Q: What is the target, and where does the binder sit on it?

A: It is an isoprenyl transferase from an unclassified member of the Actinomycetota. The binder, a nanobody, is modelled on a surface of helices, strands and loops that mixes charged side chains with nonpolar patches.

Q: Here are the sequences, each numbered straight along its chain, with no antibody numbering scheme.

Target: MLRETVVTCRDLGIKYLTAFAFSSENWQRPQPEVNDLMRLFVKVLNRELPGMIKDKVRLNLIGNREIIPPDILNVFINAEEKTRENDVIVLNIAFSYGSRDEIYQAARKFCRDCQKGKIEPGKGNAEDLEIFSNYFFTSGIPDPDLLIRTSGEQRISNFMLWQIAYTELYFTKVLWPDFDRKCFFKAIYDYQRRERRFGKL

Starting nanobody: QVQLVESGGGLVQPGGSLRLSCVASGFTVFLYDMNWFRQAPGKEREFVAGVKNVDGYTYYADSVKGRFTVSRDDAKNTVYLQMNSLKPEDTGVYYCKRTDKYPEDNLWGQGTQVTVSS

A model of the two together, with the target as the first chain:
Amino acid sequence: MLRETVVTCRDLGIKYLTAFAFSSENWQRPQPEVNDLMRLFVKVLNRELPGMIKDKVRLNLIGNREIIPPDILNVFINAEEKTRENDVIVLNIAFSYGSRDEIYQAARKFCRDCQKGKIEPGKGNAEDLEIFSNYFFTSGIPDPDLLIRTSGEQRISNFMLWQIAYTELYFTKVLWPDFDRKCFFKAIYDYQRRERRFGKL
Amino acid sequence: QVQLVESGGGLVQPGGSLRLSCVASGFTVFLYDMNWFRQAPGKEREFVAGVKNVDGYTYYADSVKGRFTVSRDDAKNTVYLQMNSLKPEDTGVYYCKRTDKYPEDNLWGQGTQVTVSS
């Protein structure tokens, strides 16, 4: 399904796609289950990497790199490096990601830099918020325009809380395995209709 | 005025070393992803190395891993590329890039020539 979604985004000229692959809370699962998931992610990433290179997909990891086991992190870093020149579509993989953790880490790093005199905290105007956003795992990535939740869930689940401040939300009861190109087009069409209603001035 | 100025290129023998500098004006380098690209005659620009903004993680093309090191000096608002064990294949114009989330807004320097030959 993810591969099909990436191809569809490319065909539609969508530049950025972000997928939630592994939450920071998933580290709390039983260790054998975590180990199995890690092996699967590594296997899938290595298998798909040649195709990503051929299709000019740029891979980008968003998540807390400091808590990812080094052998897993190195696989992601290798994939990012091999796709760095790719410019058709950017695929962001949220791995070891929790939005509350992201915000806290951003605040901690921002505070440290202010204490060192590297940056001024400002008063919260638009420029100050843009500077603060550079401390997020998603630094250098535009805020999303559309968030799609499959499988009937109508909640954010600790995903990109800062970045989705103005994001249109789309909820569908279609299960992720069944979420095909037609389902994706329906979500895009619905999004476009909303913009026409608000597009005055 | 926002700009990037590269320097430090030159002619060097195989196995030699060079250190390139990219001095930024009008913005703070540590807030942005900063990358080095290179272009050999008749070829497209290719990624060489980069440093992620605040986090400071570094990335390298396979062809330069273990030989090149990218770094950043926040006090001098400068990005460096230390190139060791240079090969004739490393010949080209080296560009410094500030990556923008919108490609049309990417900022490029003028480039500095690196030539590796006997």
């Amino acid at each position: 399904m993810l591969r099909e979604t990436v191809v569809t985004c490319r065909d539609l000229g969508i530049k950025y796609l972000t997928a939630f692959a592994f939450s920071s809370e998933n580290w709390q699962r039983p260790q054998p289950e975590v180990n199995d998931l890690m092996r699967l992610f590594v296997k899938v990433l290595n298998r798909e990497l040649p195709g990503m290179i051929k299709d000019k997909v740029r891979l980008n990891l968003i998540g807390n790199r400091e808590i990812i086991p080094p052998d897993i992190l190195n696989v992601f870093i290798n994939a990012e490096e091999k796709t760095r020149e790719n410019d058709v579509i950017v695929l962001n993989i949220a791995f070891s990601y929790g939005s509350r953790d992201e915000i806290y880490q951003a605040a901690r790093k921002f505070c440290r830099d202010c204490q060192k005199g590297k940056i001024e905290p400002g008063k919260g105007n638009a420029e100050d918020l843009e500077i603060f956003s550079n401390y997020f795992f998603t630094s250098g990535i535009p805020d999303p325009d559309l968030l799609i939740r499959t499988s009937g869930e109508q909640r954010i689940s600790n995903f990109m809380l800062w970045q989705i401040a103005y994001t249109e939300l789309y909820f569908t009861k279609v299960l992720w395995p069944d979420f095909d190109r037609k389902c994706f087009f329906k979500a895009i069409y619905d999004y476009q209709r909303r913009e026409r209603r608000f597009g005055k001035l | 005025q926002v700009q990037l100025v590269e320097s430090g290129g030159g002619l060097v023998q195989p196995g030699g070393s060079l250190r390139l500098s990219c001095v930024a004006s009008g913005f703070t380098v540590f807030l942005y992803d900063m990358n080095w690209f290179r272009q050999a005659p008749g070829k497209e620009r290719e990624f060489v190395a980069g440093v992620k903004n605040v986090d400071g993680y570094t990335y390298y093309a396979d062809s330069v891993k273990g030989r090149f090191t990218v770094s950043r000096d926040d006090a001098k608002n400068t990005v460096y590329l230390q190139m060791n064990s240079l090969k004739p294949e490393d010949t080209g114009v080296y560009y410094c890039k500030r990556t923008d989330k919108y490609p049309e807004d990417n900022l490029w320097g003028q480039g500095t020539q690196v030539t590796v030959s006997s």

How are variants judged?

A: Every structure and outcome here comes from computation, with no assay behind it. Each variant is built on and compared with the parent, meaning the best design so far.

Q: What happens with nanobody mutations L31->N in CDR1, plus K52->H and T58->Y in CDR2?

A: The predicted effect is strongly negative. In the parent, L31 rests against target I131, while K52 and T58 only graze target S139 and E81, respectively. The variant cannot be placed reliably, so its contacts are unknown, and no single mutation can take the blame.

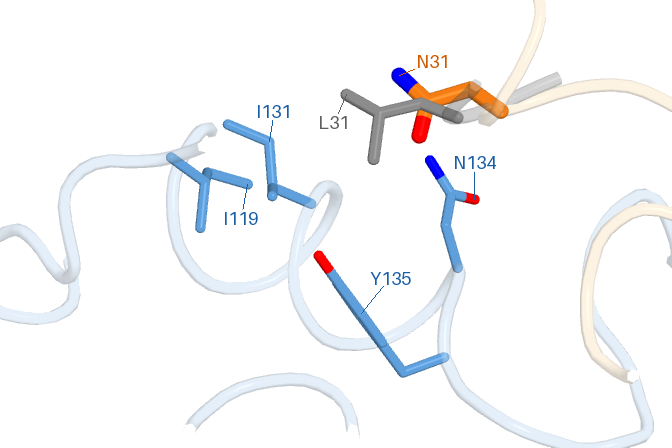
L31->N is shown with target I119, I131, N134 and Y135, with the old side chain gray, the new one orange and the target residues blue. Throughout, dashed lines are the polar contacts of just the one model drawn; the description keeps to bonds found in a majority of the models.

Q: What about Y57->A and Y59->S in CDR2?

A: That variant ranks lower. Y57 lies against target R65, and Y59 hydrogen-bonds to that arginine while covering target E80, E81 and R84. Small side chains probably cannot fill the space of the two rings, though there is no dependable pose to confirm it.

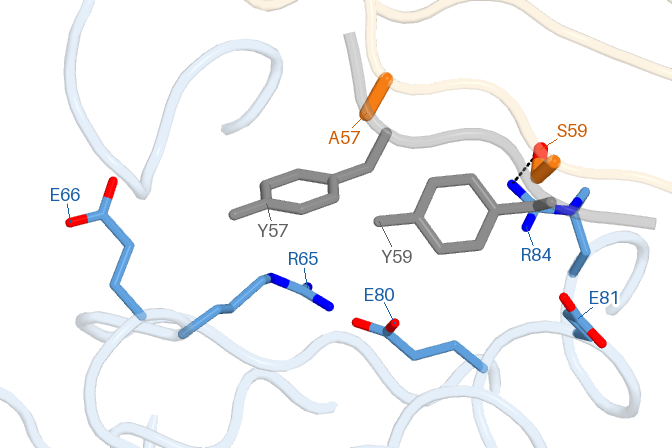
Y57->A and Y59->S appear with target R65, E80, E81 and R84.

Q: And F30->G in CDR1 with Y59->E?

A: The pair is computed to be highly unfavorable. Glycine removes a ring that contacts target D113 and K118, and glutamate would bring a negative charge near target E80 and E81. Lost packing and repulsion are both plausible, but the variant's placement is uncertain.

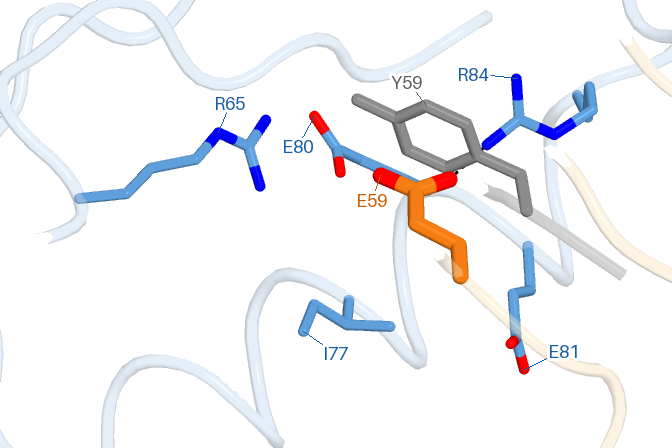
Y59->E is drawn among target R65, E80, E81 and R84.

Q: How does L31->I fare alone?

A: It is expected to reduce affinity. Isoleucine is as nonpolar as the leucine touching target I131, but branches closer to the backbone. Shape may therefore matter here, although no trustworthy pose shows how.

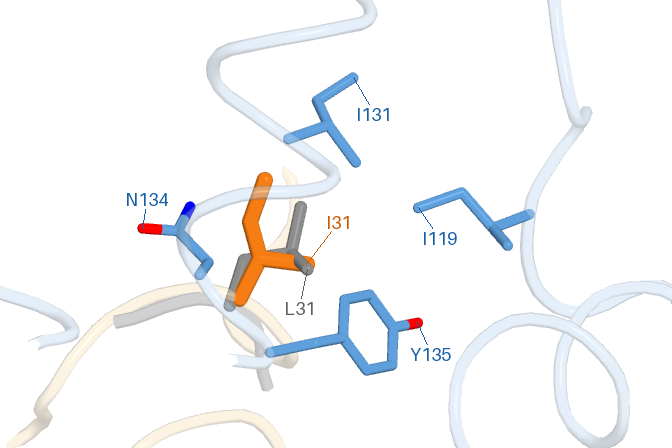
L31->I is shown near target I119, I131, N134 and Y135.

Q: What of L31->S, Y57->Q and, in CDR3, K101->W?

A: This variant ranks far lower. The parent's K101 forms a salt bridge with target E130, lies along target G140, I141 and P142, and makes a backbone hydrogen bond to target Y16. Tryptophan cannot keep the charge pair, but the residues facing target I131 and R65 change too. With no settled pose, the cause stays open.

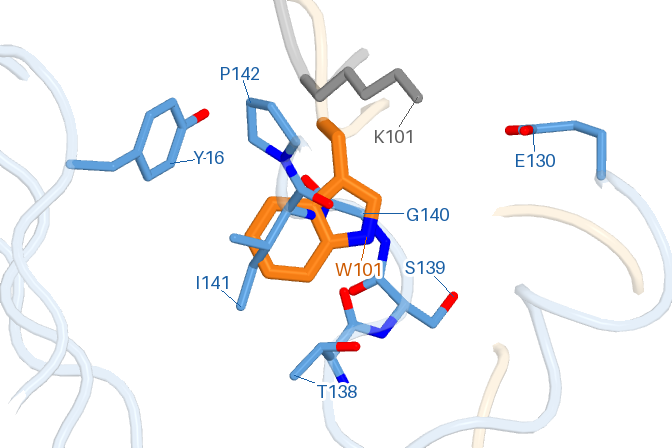
K101->W is overlaid on the parent's pose beside target Y16, E130 and P142.

Q: Suppose F30->I is combined with D55->M and Y57->M in CDR2?

A: A large drop in affinity is predicted. The variant gives up two aromatic rings at the interface and the charge that pairs D55 with target K109. Its binding geometry is unresolved, so these costs cannot be separated.

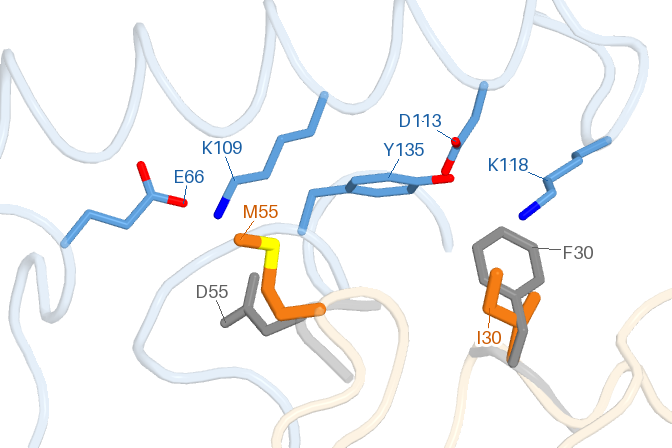
D55->M and F30->I are overlaid on the parent's pose with target K109, D113, K118 and Y135.

Q: What does D33->E in CDR1 do?

A: The predicted effect is positive, and this variant becomes the parent. D33 has no consistent partner, whereas E33 forms a salt bridge with target R84. The extra methylene probably gives the same charge enough reach. Nanobody K52 also ends up near the like-charged target R65, which is apparently tolerated.

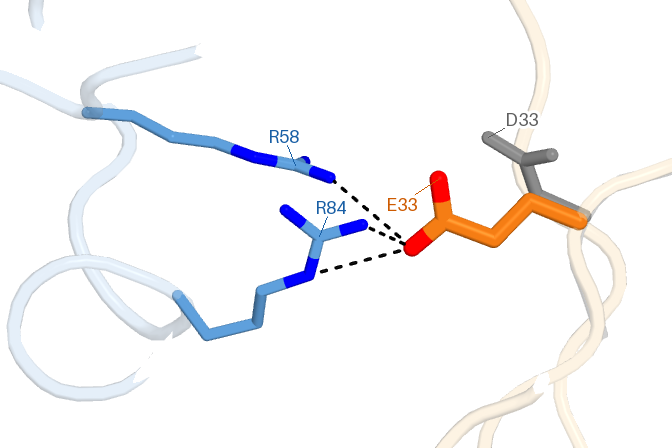
D33->E is shown with target R58 and R84.

Q: How about D55->Y with K101->A?

A: Together they are expected to enhance affinity, and both carry forward. Position 55 trades its salt bridge with target K109 for packing against target K109, Y135 and F137, plus a hydrogen bond to the backbone of Y135. Nanobody V54 now touches that lysine too. A101 loses the salt bridge to target E130, but keeps its backbone hydrogen bond to target Y16 and sits against target Y16 and P142.

Elsewhere, nanobody L31 leaves target I119 and I131, and nanobody N53 loses a hydrogen bond to the backbone of target N134. The tyrosine's broad contact may outweigh these losses, but neither mutation is seen alone.

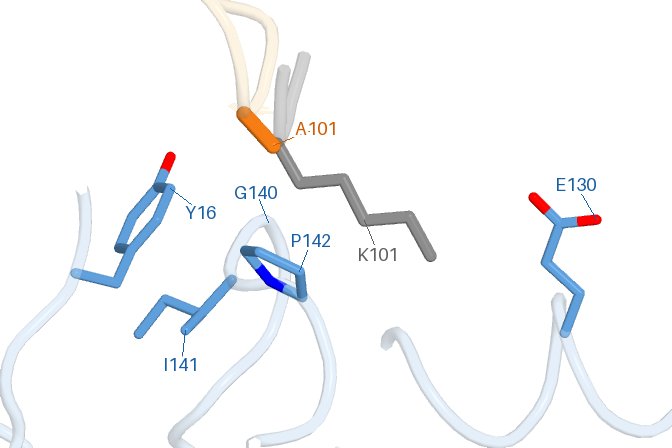
K101->A appears with target Y16, E130, G140, I141 and P142.

Q: What comes of Y57->N together with P103->E and E104->L in CDR3?

A: They are computed to be very unfavorable. N57 still meets target R65, with a smaller surface than tyrosine offers. P103 only brushes target K15 and D87, E103 finds no lasting partner, and position 104 has none before or after. Nanobody A101 loses its packing with target P142, so removing the proline may disturb the loop, though the lost ring could matter as well.

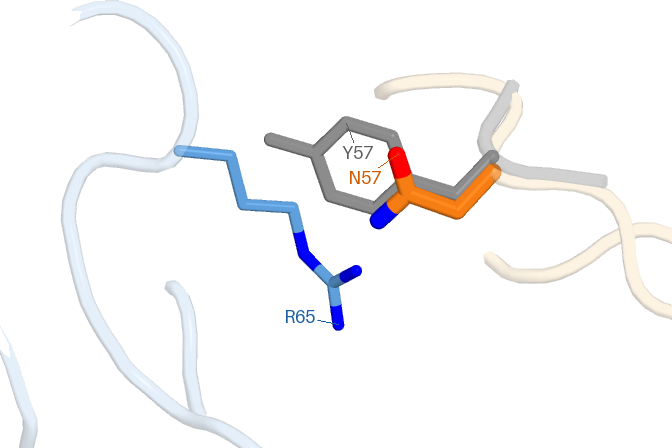
Y57->N is drawn beside target R65.

Q: And Y57->R by itself?

A: It ranks lower. Arginine still lies against target R65, but now two positive charges are close together. Nanobody Y59 loses its hydrogen bond to that residue, and nanobody Y55 loses contact with target F137. Repulsion may add to the cost of removing the ring.

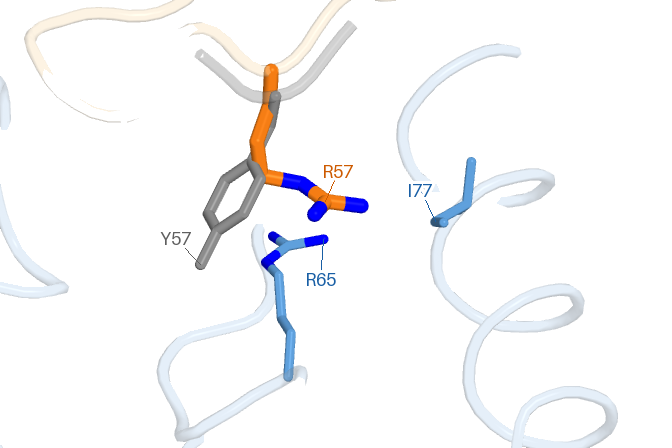
Y57->R is shown with target R65.

Q: What is predicted for E33->V with N53->D in CDR2?

A: A strongly negative effect. Valine gives up the salt bridge to target R84 and makes no stable contact, while D53 sits more closely against target S139 than asparagine does. Nanobody Y55 also comes away from target K109. Nanobody L31 regains target I131 and nanobody K52 is no longer near the like-charged target R84, but these shifts evidently do not compensate.

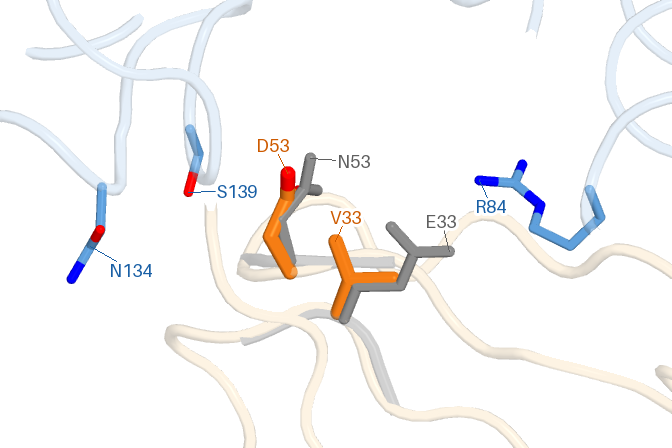
E33->V and N53->D appear with target R84, N134 and S139.

Q: How does E33->Q compare with the parent?

A: It is expected to reduce affinity. Glutamine has about the length of glutamate without the charge, and it forms no steady contact in place of the bridge to target R84. Nanobody L31 picks up target I119, while nanobody Y55 loses target F137. Taken with aspartate and valine, this suggests that position 33 needs both reach and negative charge.

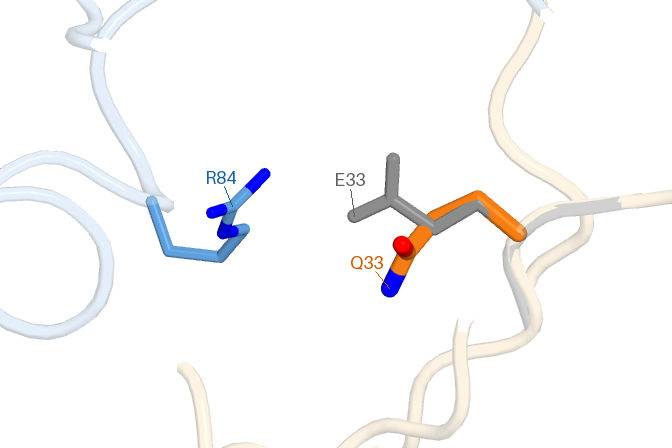
E33->Q is drawn with target R84.

Q: What about F30->L and Y57->S?

A: The combination is computed to be unfavorable. Leucine keeps the phenylalanine's contact with target K118, but serine hardly reaches target R65. Nanobody L31 gains target I119 and I131, and nanobody K52 parts from target R84. The thinner packing at 57 is a likely cost, though the leucine may contribute.

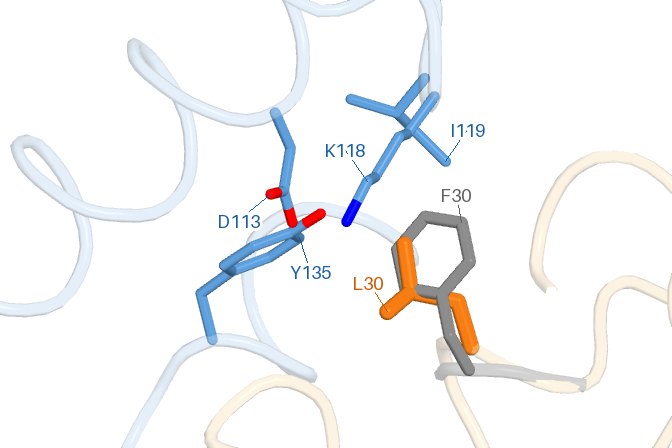
F30->L is shown among target D113, K118, I119 and Y135.

Q: And the single mutation Y57->E?

A: Its predicted effect is negative. Glutamate stays against target R65 and even adds a salt bridge, so the local contacts do not explain the result. Farther off, nanobody L31 gains target I131 and nanobody Y55 loses target F137. Since both charges rank below tyrosine, the target arginine may be better suited by a flat aromatic face.

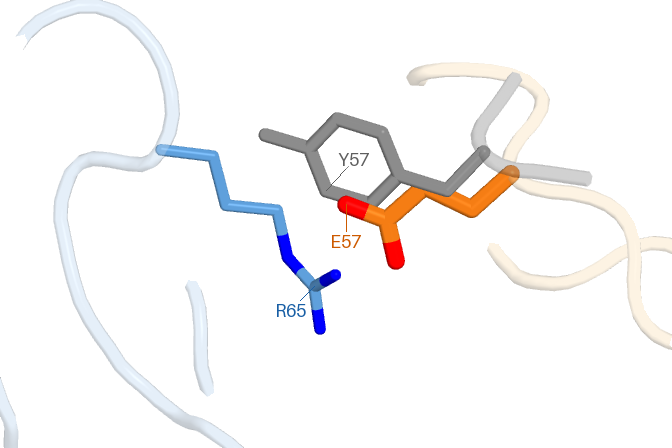
Y57->E appears beside target R65.

Q: What happens with L31->Q, plus T99->Y and A101->K in CDR3?

A: This variant ranks higher and becomes the parent. L31 lies against target N134 and Y135, whereas Q31 keeps the first contact and hydrogen-bonds to the backbone of target I131. T99 only skims target R58, while Y99 packs against it and hydrogen-bonds to target Y16. The restored K101 recovers the salt bridge to target E130 and contact with target G140 and I141. Nanobody Y55 loses target F137. Each mutation adds a polar interaction, so the credit cannot be assigned to one.

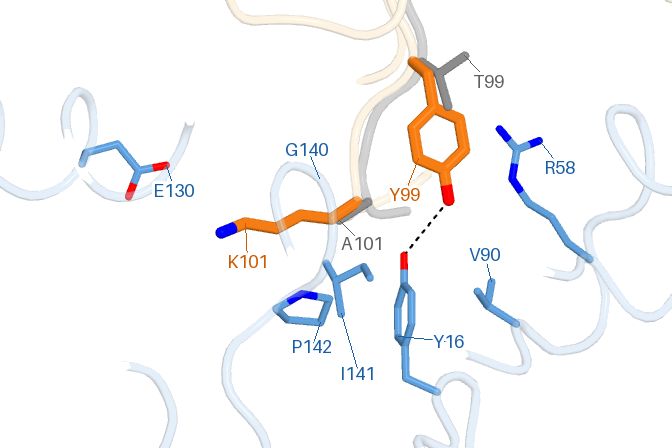
T99->Y and A101->K are shown with target Y16, R58, E130 and P142.

Q: Which design is best overall?

A: That last variant, with this sequence: QVQLVESGGGLVQPGGSLRLSCVASGFTVFQYEMNWFRQAPGKEREFVAGVKNVYGYTYYADSVKGRFTVSRDDAKNTVYLQMNSLKPEDTGVYYCKRYDKYPEDNLWGQGTQVTVSS

It differs from the start by L31->Q, D33->E, D55->Y and T99->Y. It ranks far above the starting nanobody, and its interface is predicted with confidence.

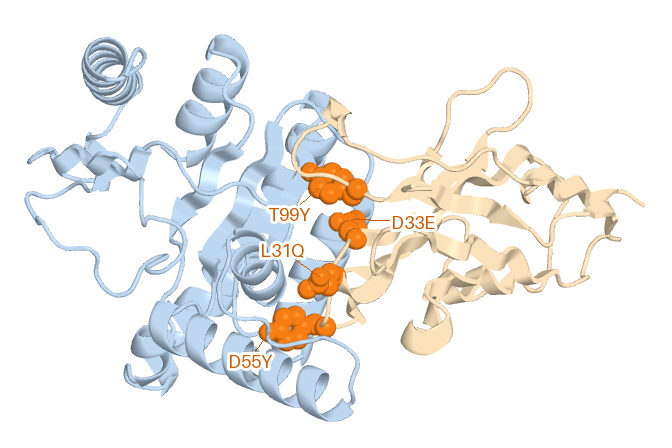
The whole final complex has the target in pale blue and the nanobody in pale orange, with orange spheres marking side chains that differ from the start.

Q: So what does this target want from a binder?

A: The predictions favor aromatic rings against the target's long basic side chains: nanobody Y55 on target K109, Y57 on R65, Y59 on R84, Y99 on R58 and F30 on K118. Nanobody Y55, Y59 and Y99 add hydrogen bonds, as does Q31. Among these rings, only Y57 is supported by single mutations.

They also favor charges long enough to reach a partner. The clearest case is nanobody E33, which pairs with target R58 and R84 in the final model. Nanobody K101 pairs with target E130, although alanine there also appears in a favorable variant. The unchanged framework completes the interface, with F37 and F47 against target E85, and D62, K65 and D74 bridging to target K82, E81 and K118, respectively.

The predictions argue against shortening or neutralizing nanobody E33, replacing its Y57 even to gain a salt bridge, and putting isoleucine at 31. Removing the rings at 30 and 59 or the proline at 103 also looks risky, though that evidence comes only from combined mutations.